# A nanobody against an archaeal eL8/eL30-family protein

A phenylalanine on a β-strand marks this site, flanked by a charged helix, a hydrophobic patch and a histidine-bearing loop. The target is the ribosomal protein eL8/eL30/eS12/Gadd45 domain-containing protein of a Candidatus Bathyarchaeota archaeon, and the binder is a 124-residue nanobody.

Target sequence: MEATMAEKASLSSRLELLAKTGSFVAGFNEVYRLLLRGKLEGVIYVSSLPKPLLNKLSNAIELSKTPAVVYEGSRVVLGKALNLKHPASVIGILSQGESGILEDIKQNVKQG

Starting nanobody: QVQLVESGGSLVQPGGSLRLSCAASGRGFRNYIIGWFRQAPGKEREFVAAIILIIDDMNYADSAKGRFTLSRDNTKNTVYLQMNSLKPDDTAVYYCAAGKTWDGGSGTIYNAYWGQGTQVTVSS

Predicted starting complex, target first:
């Protein structure tokens, strides 16, 4: 994990704004389907995603040329940051709203 | 915040058709996921159909496929559900829901705003 304290706080703030002002889909199958159709503006996924799912997701991300970032926290923390009532492992961004998260993803072009 | 008003519910004979409307008030209509849900007496509310407006992506429950069709009019901030070949089992209160987060596996719109419902009754 290479994120600085400031970077981690910024991502957490971005997720809160995404939850309040943006729109997204949750769940591996829904995100995978929409990636293959090129319908997502970005993808967030947890570092703990099982390798078979990560391989499928990575391939779909590359084919669709969709910006993607690894979330280094747990799926429980990601779900809570996005104001979900359950853990979340994979998030597909439909609209970032006021979050600015797409700019962060594009500047940090690391693949999981 | 969004407010939703359903309309178009009526009494129809089996095999008939109805068109339900879900009119949304408030800003950002095009950024919503809007779905139709129904609740029959003594049953749990169940997913019928949903549209992710920003990408024009439509999802249907198995019970709706081939009979029900979603459409929208962005100038009126309205989503429609065209229901054809209606059956007595389609009798329910139909609710419109709007939210920003969609889970297609469970047919759930999280943190949704809900309309008050419109009654559809299919009987001879």
């Amino acid at each position: 994990m290479e994120a600085t304290m400031a970077e981690k706080a910024s991502l957490s703030s971005r997720l809160e704004l995404l939850a309040k002002t943006g729109s997204f889909v949750a769940g591996f199958n829904e995100v995978y389907r929409l990636l293959l159709r090129g319908k997502l503006e970005g993808v967030i996924y947890v570092s703990s995603l099982p390798k078979p799912l990560l391989n499928k997701l990575s391939n779909a991300i590359e084919l669709s040329k969709t910006p993607a970032v690894v979330y280094e926290g747990s799926r429980v923390v990601l779900g809570k940051a996005l104001n979900l009532k359950h853990p979340a492992s994979v998030i597909g961004i439909l609209s970032q709203g006021e979050s600015g998260i797409l700019e962060d993803i594009k500047q940090n072009v690391k693949q999981g | 915040q969004v407010q939703l008003v359903e309309s178009g519910g009526s009494l129809v004979q089996p095999g008939g058709s109805l068109r339900l409307s879900c009119a949304a008030s408030g800003r950002g209509f095009r950024n919503y996921i809007i779905g139709w849900f129904r609740q029959a007496p003594g049953k749990e509310r169940e997913f019928v159909a949903a549209i992710i407006l920003i990408i024009d992506d439509m999802n249907y429950a198995d019970s709706a496929k081939g009979r029900f069709t979603l459409s929208r009019d962005n100038t009126k901030n309205t989503v429609y559900l065209q229901m054809n070949s209606l059956k007595p089992d389609d009798t329910a209160v139909y609710y419109c829901a709007a939210g920003k987060t969609w889970d297609g596996g469970s047919g759930t719109i999280y943190n949704a705003y809900w309309g008050q419902g419109t009654q559809v009754t299919v009987s001879s």

Residues are numbered sequentially along each chain, without an antibody numbering scheme. Every structure and every change in binding described here is computed rather than measured.

At the start, the binder's CDR3 forms backbone hydrogen bonds with the target strand, K100 with F24 and W102 with F24 and A26. In CDR2, I52, I54 and I55 gather around target L94, while D57 and N59 face the helix. Each variant is made from the current lead, the best design so far, and compared with it.

## 1. D57→G

What happens when this CDR2 aspartate loses its side chain?

Result: The substitution is predicted to be very harmful. D57 forms salt bridges with target R33 and R37 and rests against L34, and with glycine the binder cannot be placed reliably. Attraction to the arginines probably outweighs any repulsion from nearby target E30.

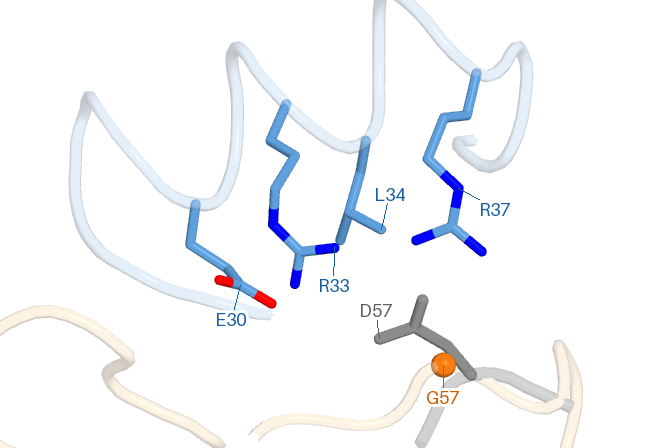
D57→G beside target E30, R33, L34 and R37, with the old side chain in gray, the new in orange and target residues in blue. Throughout, dashed lines are the polar contacts of just the one model drawn; the discussion ignores those that don't recur across predictions.

## 2. D103→P

How does CDR3 respond to a rigid proline?

Result: Proline is predicted to be harmful. D103 only grazes target A26, and proline brushes A26 and H86. Binder T101 gains contact with target L84, but binder W102 loses its hydrogen bond to target E30, suggesting that the constrained backbone disturbs its neighbor.

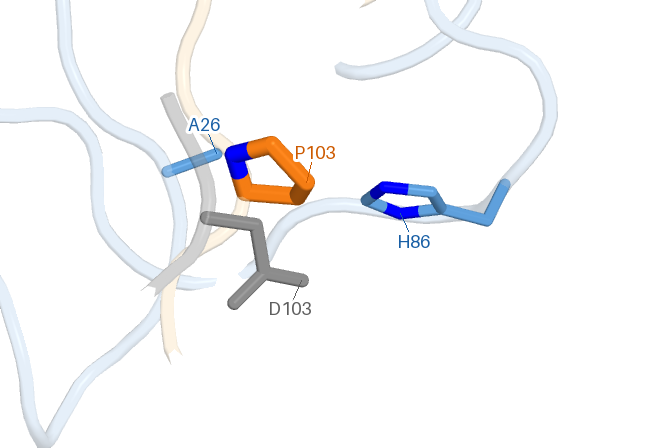
D103→P with target A26 and H86.

## 3. I52→N

What if a CDR2 isoleucine becomes polar?

Result: The change is predicted to be harmless, with no gain, so it is not kept. Packing against target L94 fades to light contact with V25 and L94. New hydrogen bonds, from binder N59 to target E30 and from the binder's K100 backbone to target S23, may compensate.

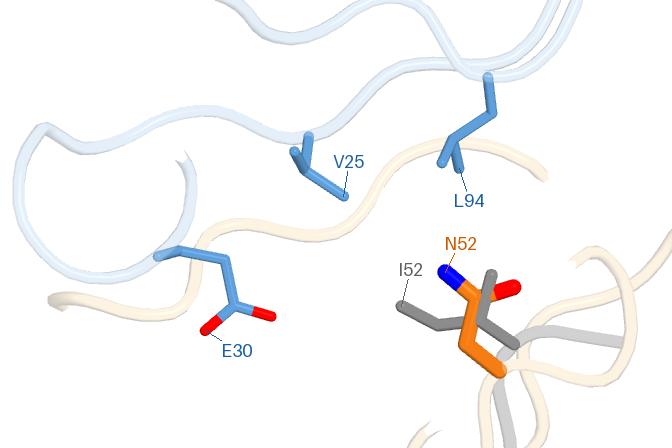
I52→N with target V25, E30 and L94.

## 4. I52→L

Does it matter where that side chain branches?

Result: Leucine is predicted to be harmless but no better, and isoleucine stays. Both lie against target L94, so this contact seems indifferent to a modest change in hydrophobic shape.

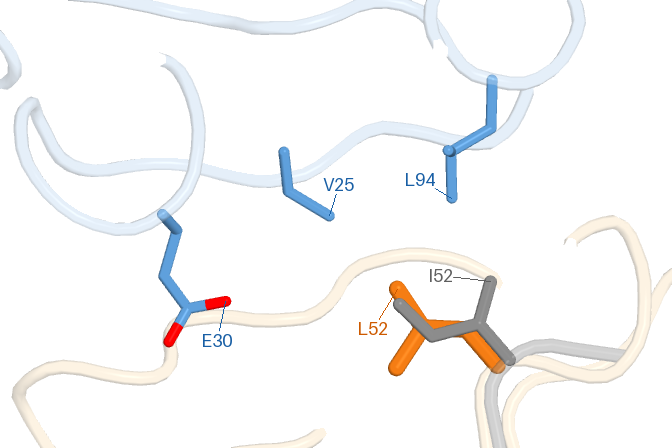
I52→L near target V25, E30 and L94.

## 5. N59→K

What does a positive charge do at this CDR2 position?

Result: Lysine is predicted to be helpful, and this variant becomes the current lead. Asparagine's hydrogen bond to target R33 gives way to a salt bridge with E30, although R33's like charge is close. The binder's backbone also gains hydrogen bonds, from K100 to target S23 and from G104 to target A26, so the benefit need not come from the salt bridge alone.

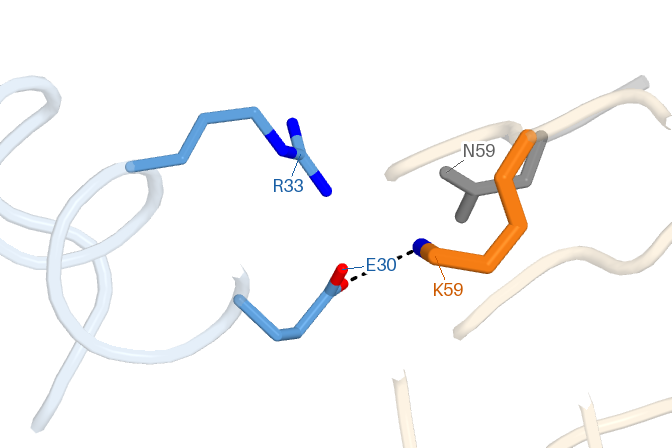
N59→K with target E30 and R33.

## 6. T101→Y

How does an aromatic ring fare in place of this CDR3 threonine?

Result: It is predicted to be very harmful. Threonine packs against target F24; tyrosine also reaches A26 and L84 and hydrogen-bonds to H86. However, binder Y110 loses its own hold on L84 and H86, and binder K100 loses its bond to target S23. The new ring appears to compete for a surface the binder already uses.

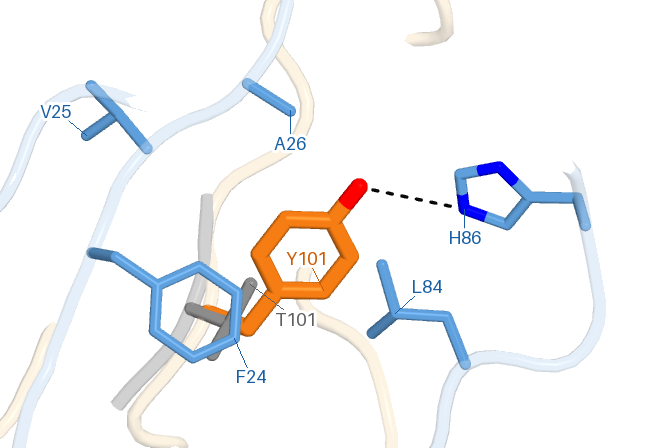
T101→Y among target F24, V25, A26, L84 and H86.

## 7. T101→A

And if the same threonine shrinks to alanine?

Result: This substitution is predicted to be helpful and joins N59→K in the current lead. Alanine keeps the contact with target F24, though the hydrogen bond from binder K100 to target S23 disappears. The contacts do not explain the gain; a methyl group may simply fit more easily.

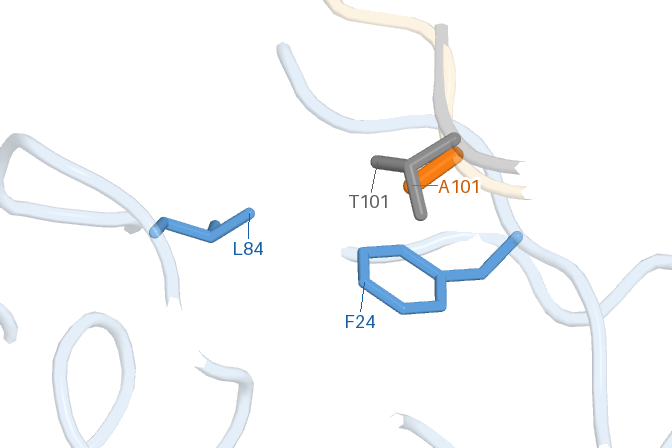
T101→A with target F24 and L84.

## 8. D103→W

What comes of putting tryptophan at CDR3 position 103?

Result: The variant is predicted to be harmful. Aspartate scarcely meets target A26 and H86, whereas tryptophan packs against both, so lost contact is not the explanation. Since proline also does worse, aspartate may support the loop's shape or suit its exposure to water.

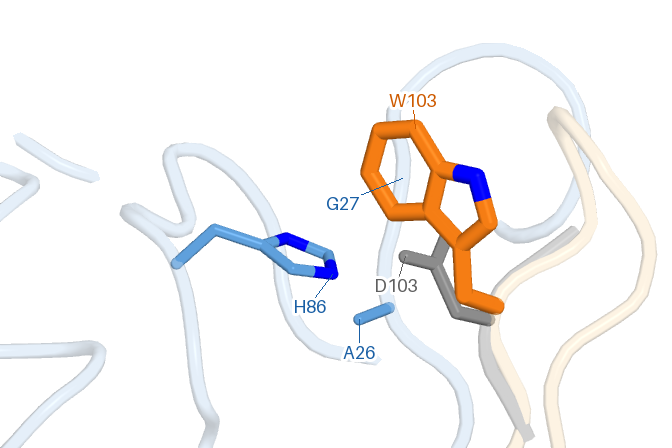
D103→W beside target A26, G27 and H86.

## 9. A101→L

What if the new CDR3 alanine grows into leucine?

Result: The larger residue is predicted to be very harmful. It retains contact with target F24 and adds L84, while binder Y110 shifts its packing from target H86 to K85. As with tyrosine, bulk at 101 seems to displace Y110.

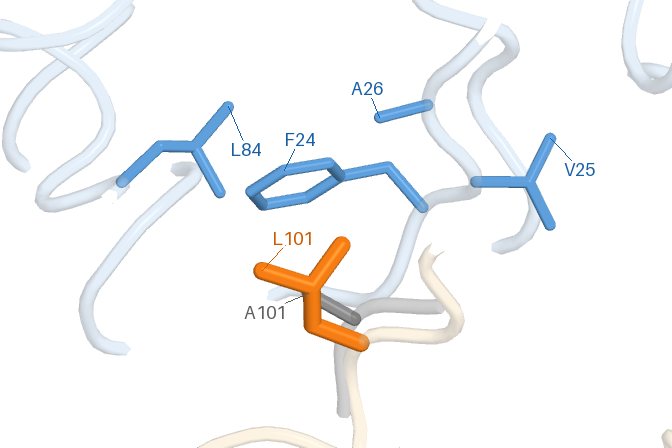
A101→L with target F24, V25, A26 and L84.

## 10. K100→D

How does CDR3 take a charge reversal?

Result: Reversal is predicted to be harmful. Aspartate preserves the backbone bond with target F24 and the contact with S23, but loses lysine's contact with G22. Binder Y110 stops packing against target H86, although binder N111 gains a hydrogen bond to target N83. Lysine's length, its charge or both may matter.

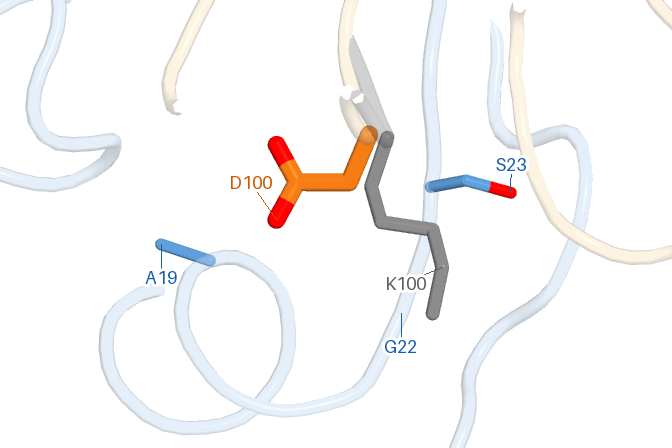
K100→D near target A19, G22 and S23.

## 11. G104→R

What follows when this CDR3 glycine becomes arginine?

Result: Arginine is predicted to be very harmful. Glycine skims target A26 and E30, and the variant yields no dependable bound arrangement. Although E30 offers an opposite charge, the loop probably lacks room for a long side chain or needs glycine's backbone freedom.

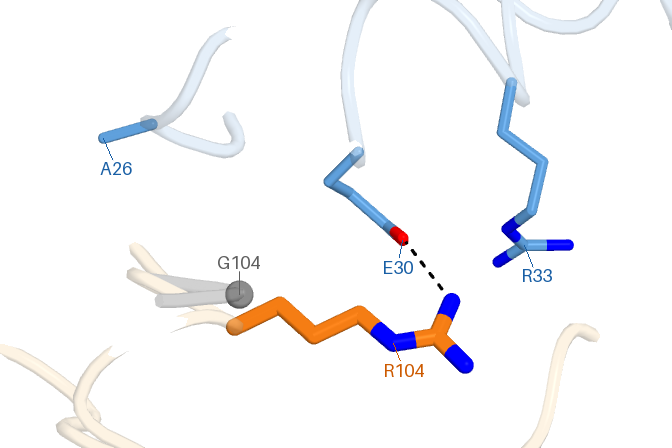
G104→R with target A26, E30 and R33.

## 12. K59→N

With alanine now at 101, what does restoring the original CDR2 asparagine do?

Result: The reversion is predicted to be harmless, making little difference, and the current lead keeps lysine. In this background K59 has no stable target contact, while asparagine recovers its hydrogen bond to target R33. Lysine's earlier advantage apparently depends on the rest of the design.

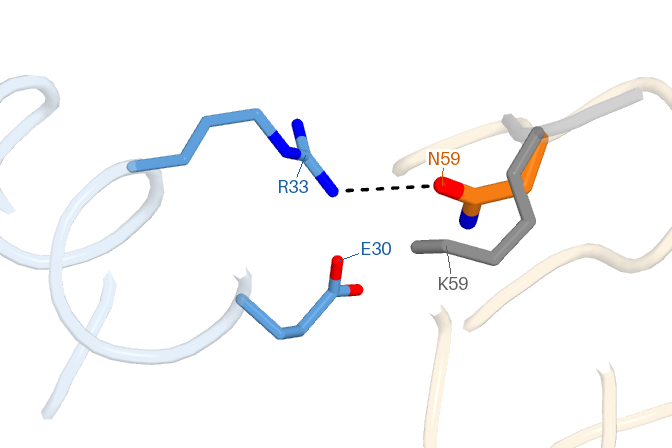
K59→N beside target E30 and R33.

## 13. I52→W

How does a much larger side chain behave at CDR2 position 52?

Result: Tryptophan is predicted to be harmful. It extends the packing from target L94 to V25 and E30. Backbone hydrogen bonds form from binder I55 to target K39 and from binder K100 to target S23, and binder D57 is no longer close to E30. These changes look favorable and leave the outcome unexplained, though the ring may strain the fit.

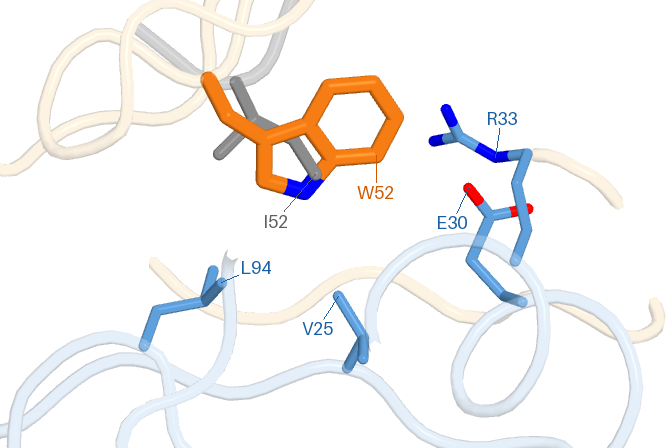
I52→W among target V25, E30, R33 and L94.

## 14. I55→D

What if this CDR2 isoleucine is exchanged for an acid?

Result: The exchange is predicted to be very harmful. I55 nestles against target L34, K39 and L94, and with aspartate no convincing complex emerges. Stripping water from a carboxylate beside leucines probably costs more than K39's positive charge can repay.

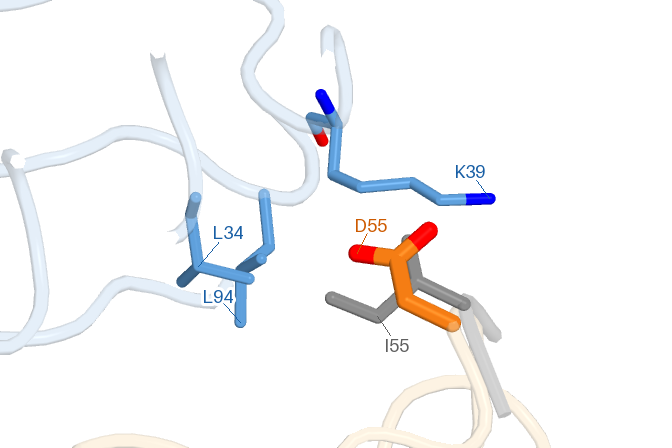
I55→D with target L34, K39 and L94.

## 15. G104→A

What difference does a single methyl group make at CDR3 position 104?

Result: Even alanine is predicted to be harmful. Glycine's light touch on target A26 and E30 becomes packing against E30. Binder I33 gains contact with target L94, but binder W102 loses target V25, hinting that a small addition unsettles the loop.

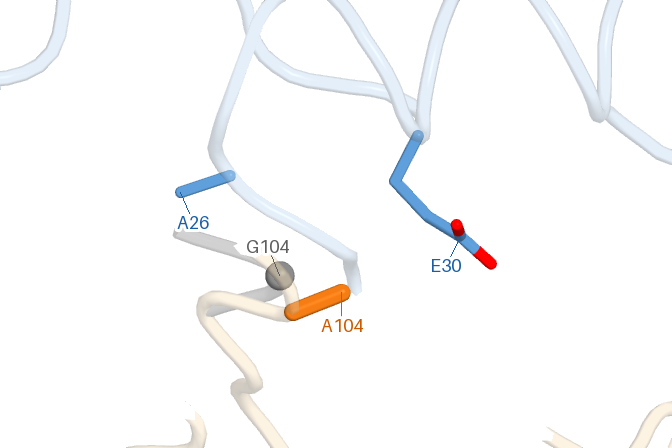
G104→A near target A26 and E30.

## 16. D57→L

How does leucine, similar in shape but uncharged, compare with this CDR2 aspartate?

Result: It is predicted to be very harmful. Leucine cannot form aspartate's salt bridges with target R33 and R37, and the binder's placement becomes uncertain. Taken with the glycine variant, this suggests that the position needs negative charge more than volume.

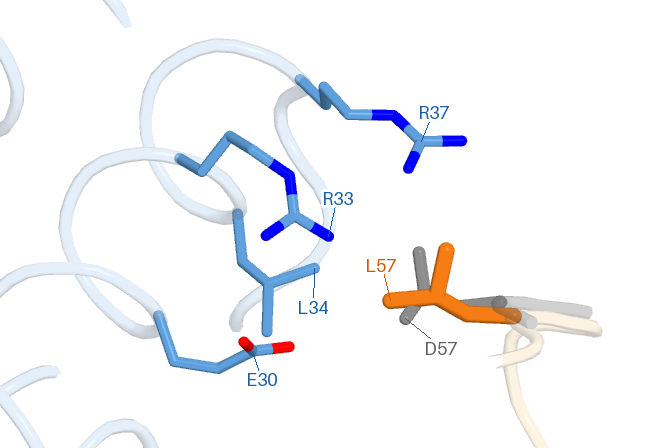
D57→L with target E30, R33, L34 and R37.

## 17. G104→H

What does histidine do in place of the CDR3 glycine at 104?

Result: The substitution is predicted to be very harmful. Where glycine makes only glancing contact, histidine forms a backbone hydrogen bond with target A26 and packs against E30. Binder D103 now leans on target H86, while binder Y110 trades H86 packing for target K85. Alongside alanine and arginine, this points to a cost that rises with bulk.

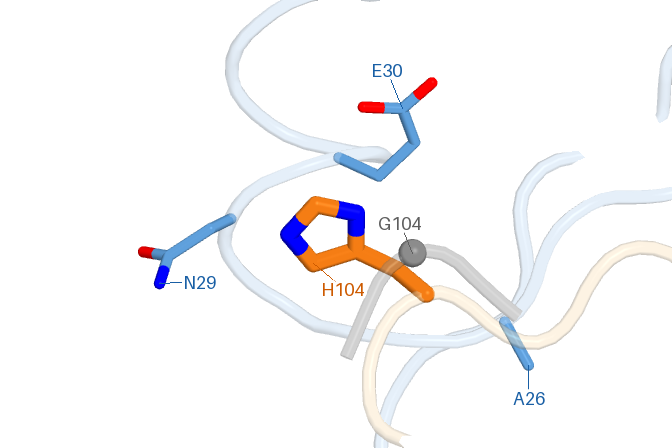
G104→H beside target A26, N29 and E30.

## What this target wants

The best design carries N59→K + T101→A. Its modelled interface is confident, and it is predicted to be far better than the start.

Final nanobody: QVQLVESGGSLVQPGGSLRLSCAASGRGFRNYIIGWFRQAPGKEREFVAAIILIIDDMKYADSAKGRFTLSRDNTKNTVYLQMNSLKPDDTAVYYCAAGKAWDGGSGTIYNAYWGQGTQVTVSS

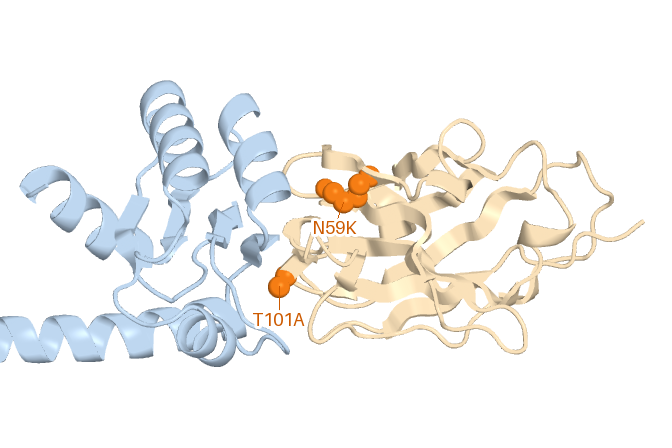
The final complex, with the target in pale blue, the binder in pale orange and the side chains of N59→K + T101→A as orange spheres.

The predictions favor a CDR3 that pairs with the target strand through the backbones of K100 and W102. Binder W102 also engages target V25 and E30, and binder Y110 holds target L84 and H86, although neither aromatic residue is tested by substitution. Around them, the preferred residues are lysine over aspartate at 100, a small alanine at 101, aspartate over proline or tryptophan at 103, and glycine at 104.

In CDR2, the predictions favor a hydrophobic residue at 55, against target L34, K39 and L94, and an acidic one at 57, facing target R33 and R37. Position 52 accepts the medium-sized isoleucine, leucine or asparagine but disfavors tryptophan. Position 59 takes lysine or asparagine about equally once alanine occupies 101.

The largest predicted penalties come from removing the charge at 57, placing an acid at 55, and adding bulky side chains at 101 or 104. Extra contact is a poor guide on this surface, especially when it pulls binder Y110 away from target H86.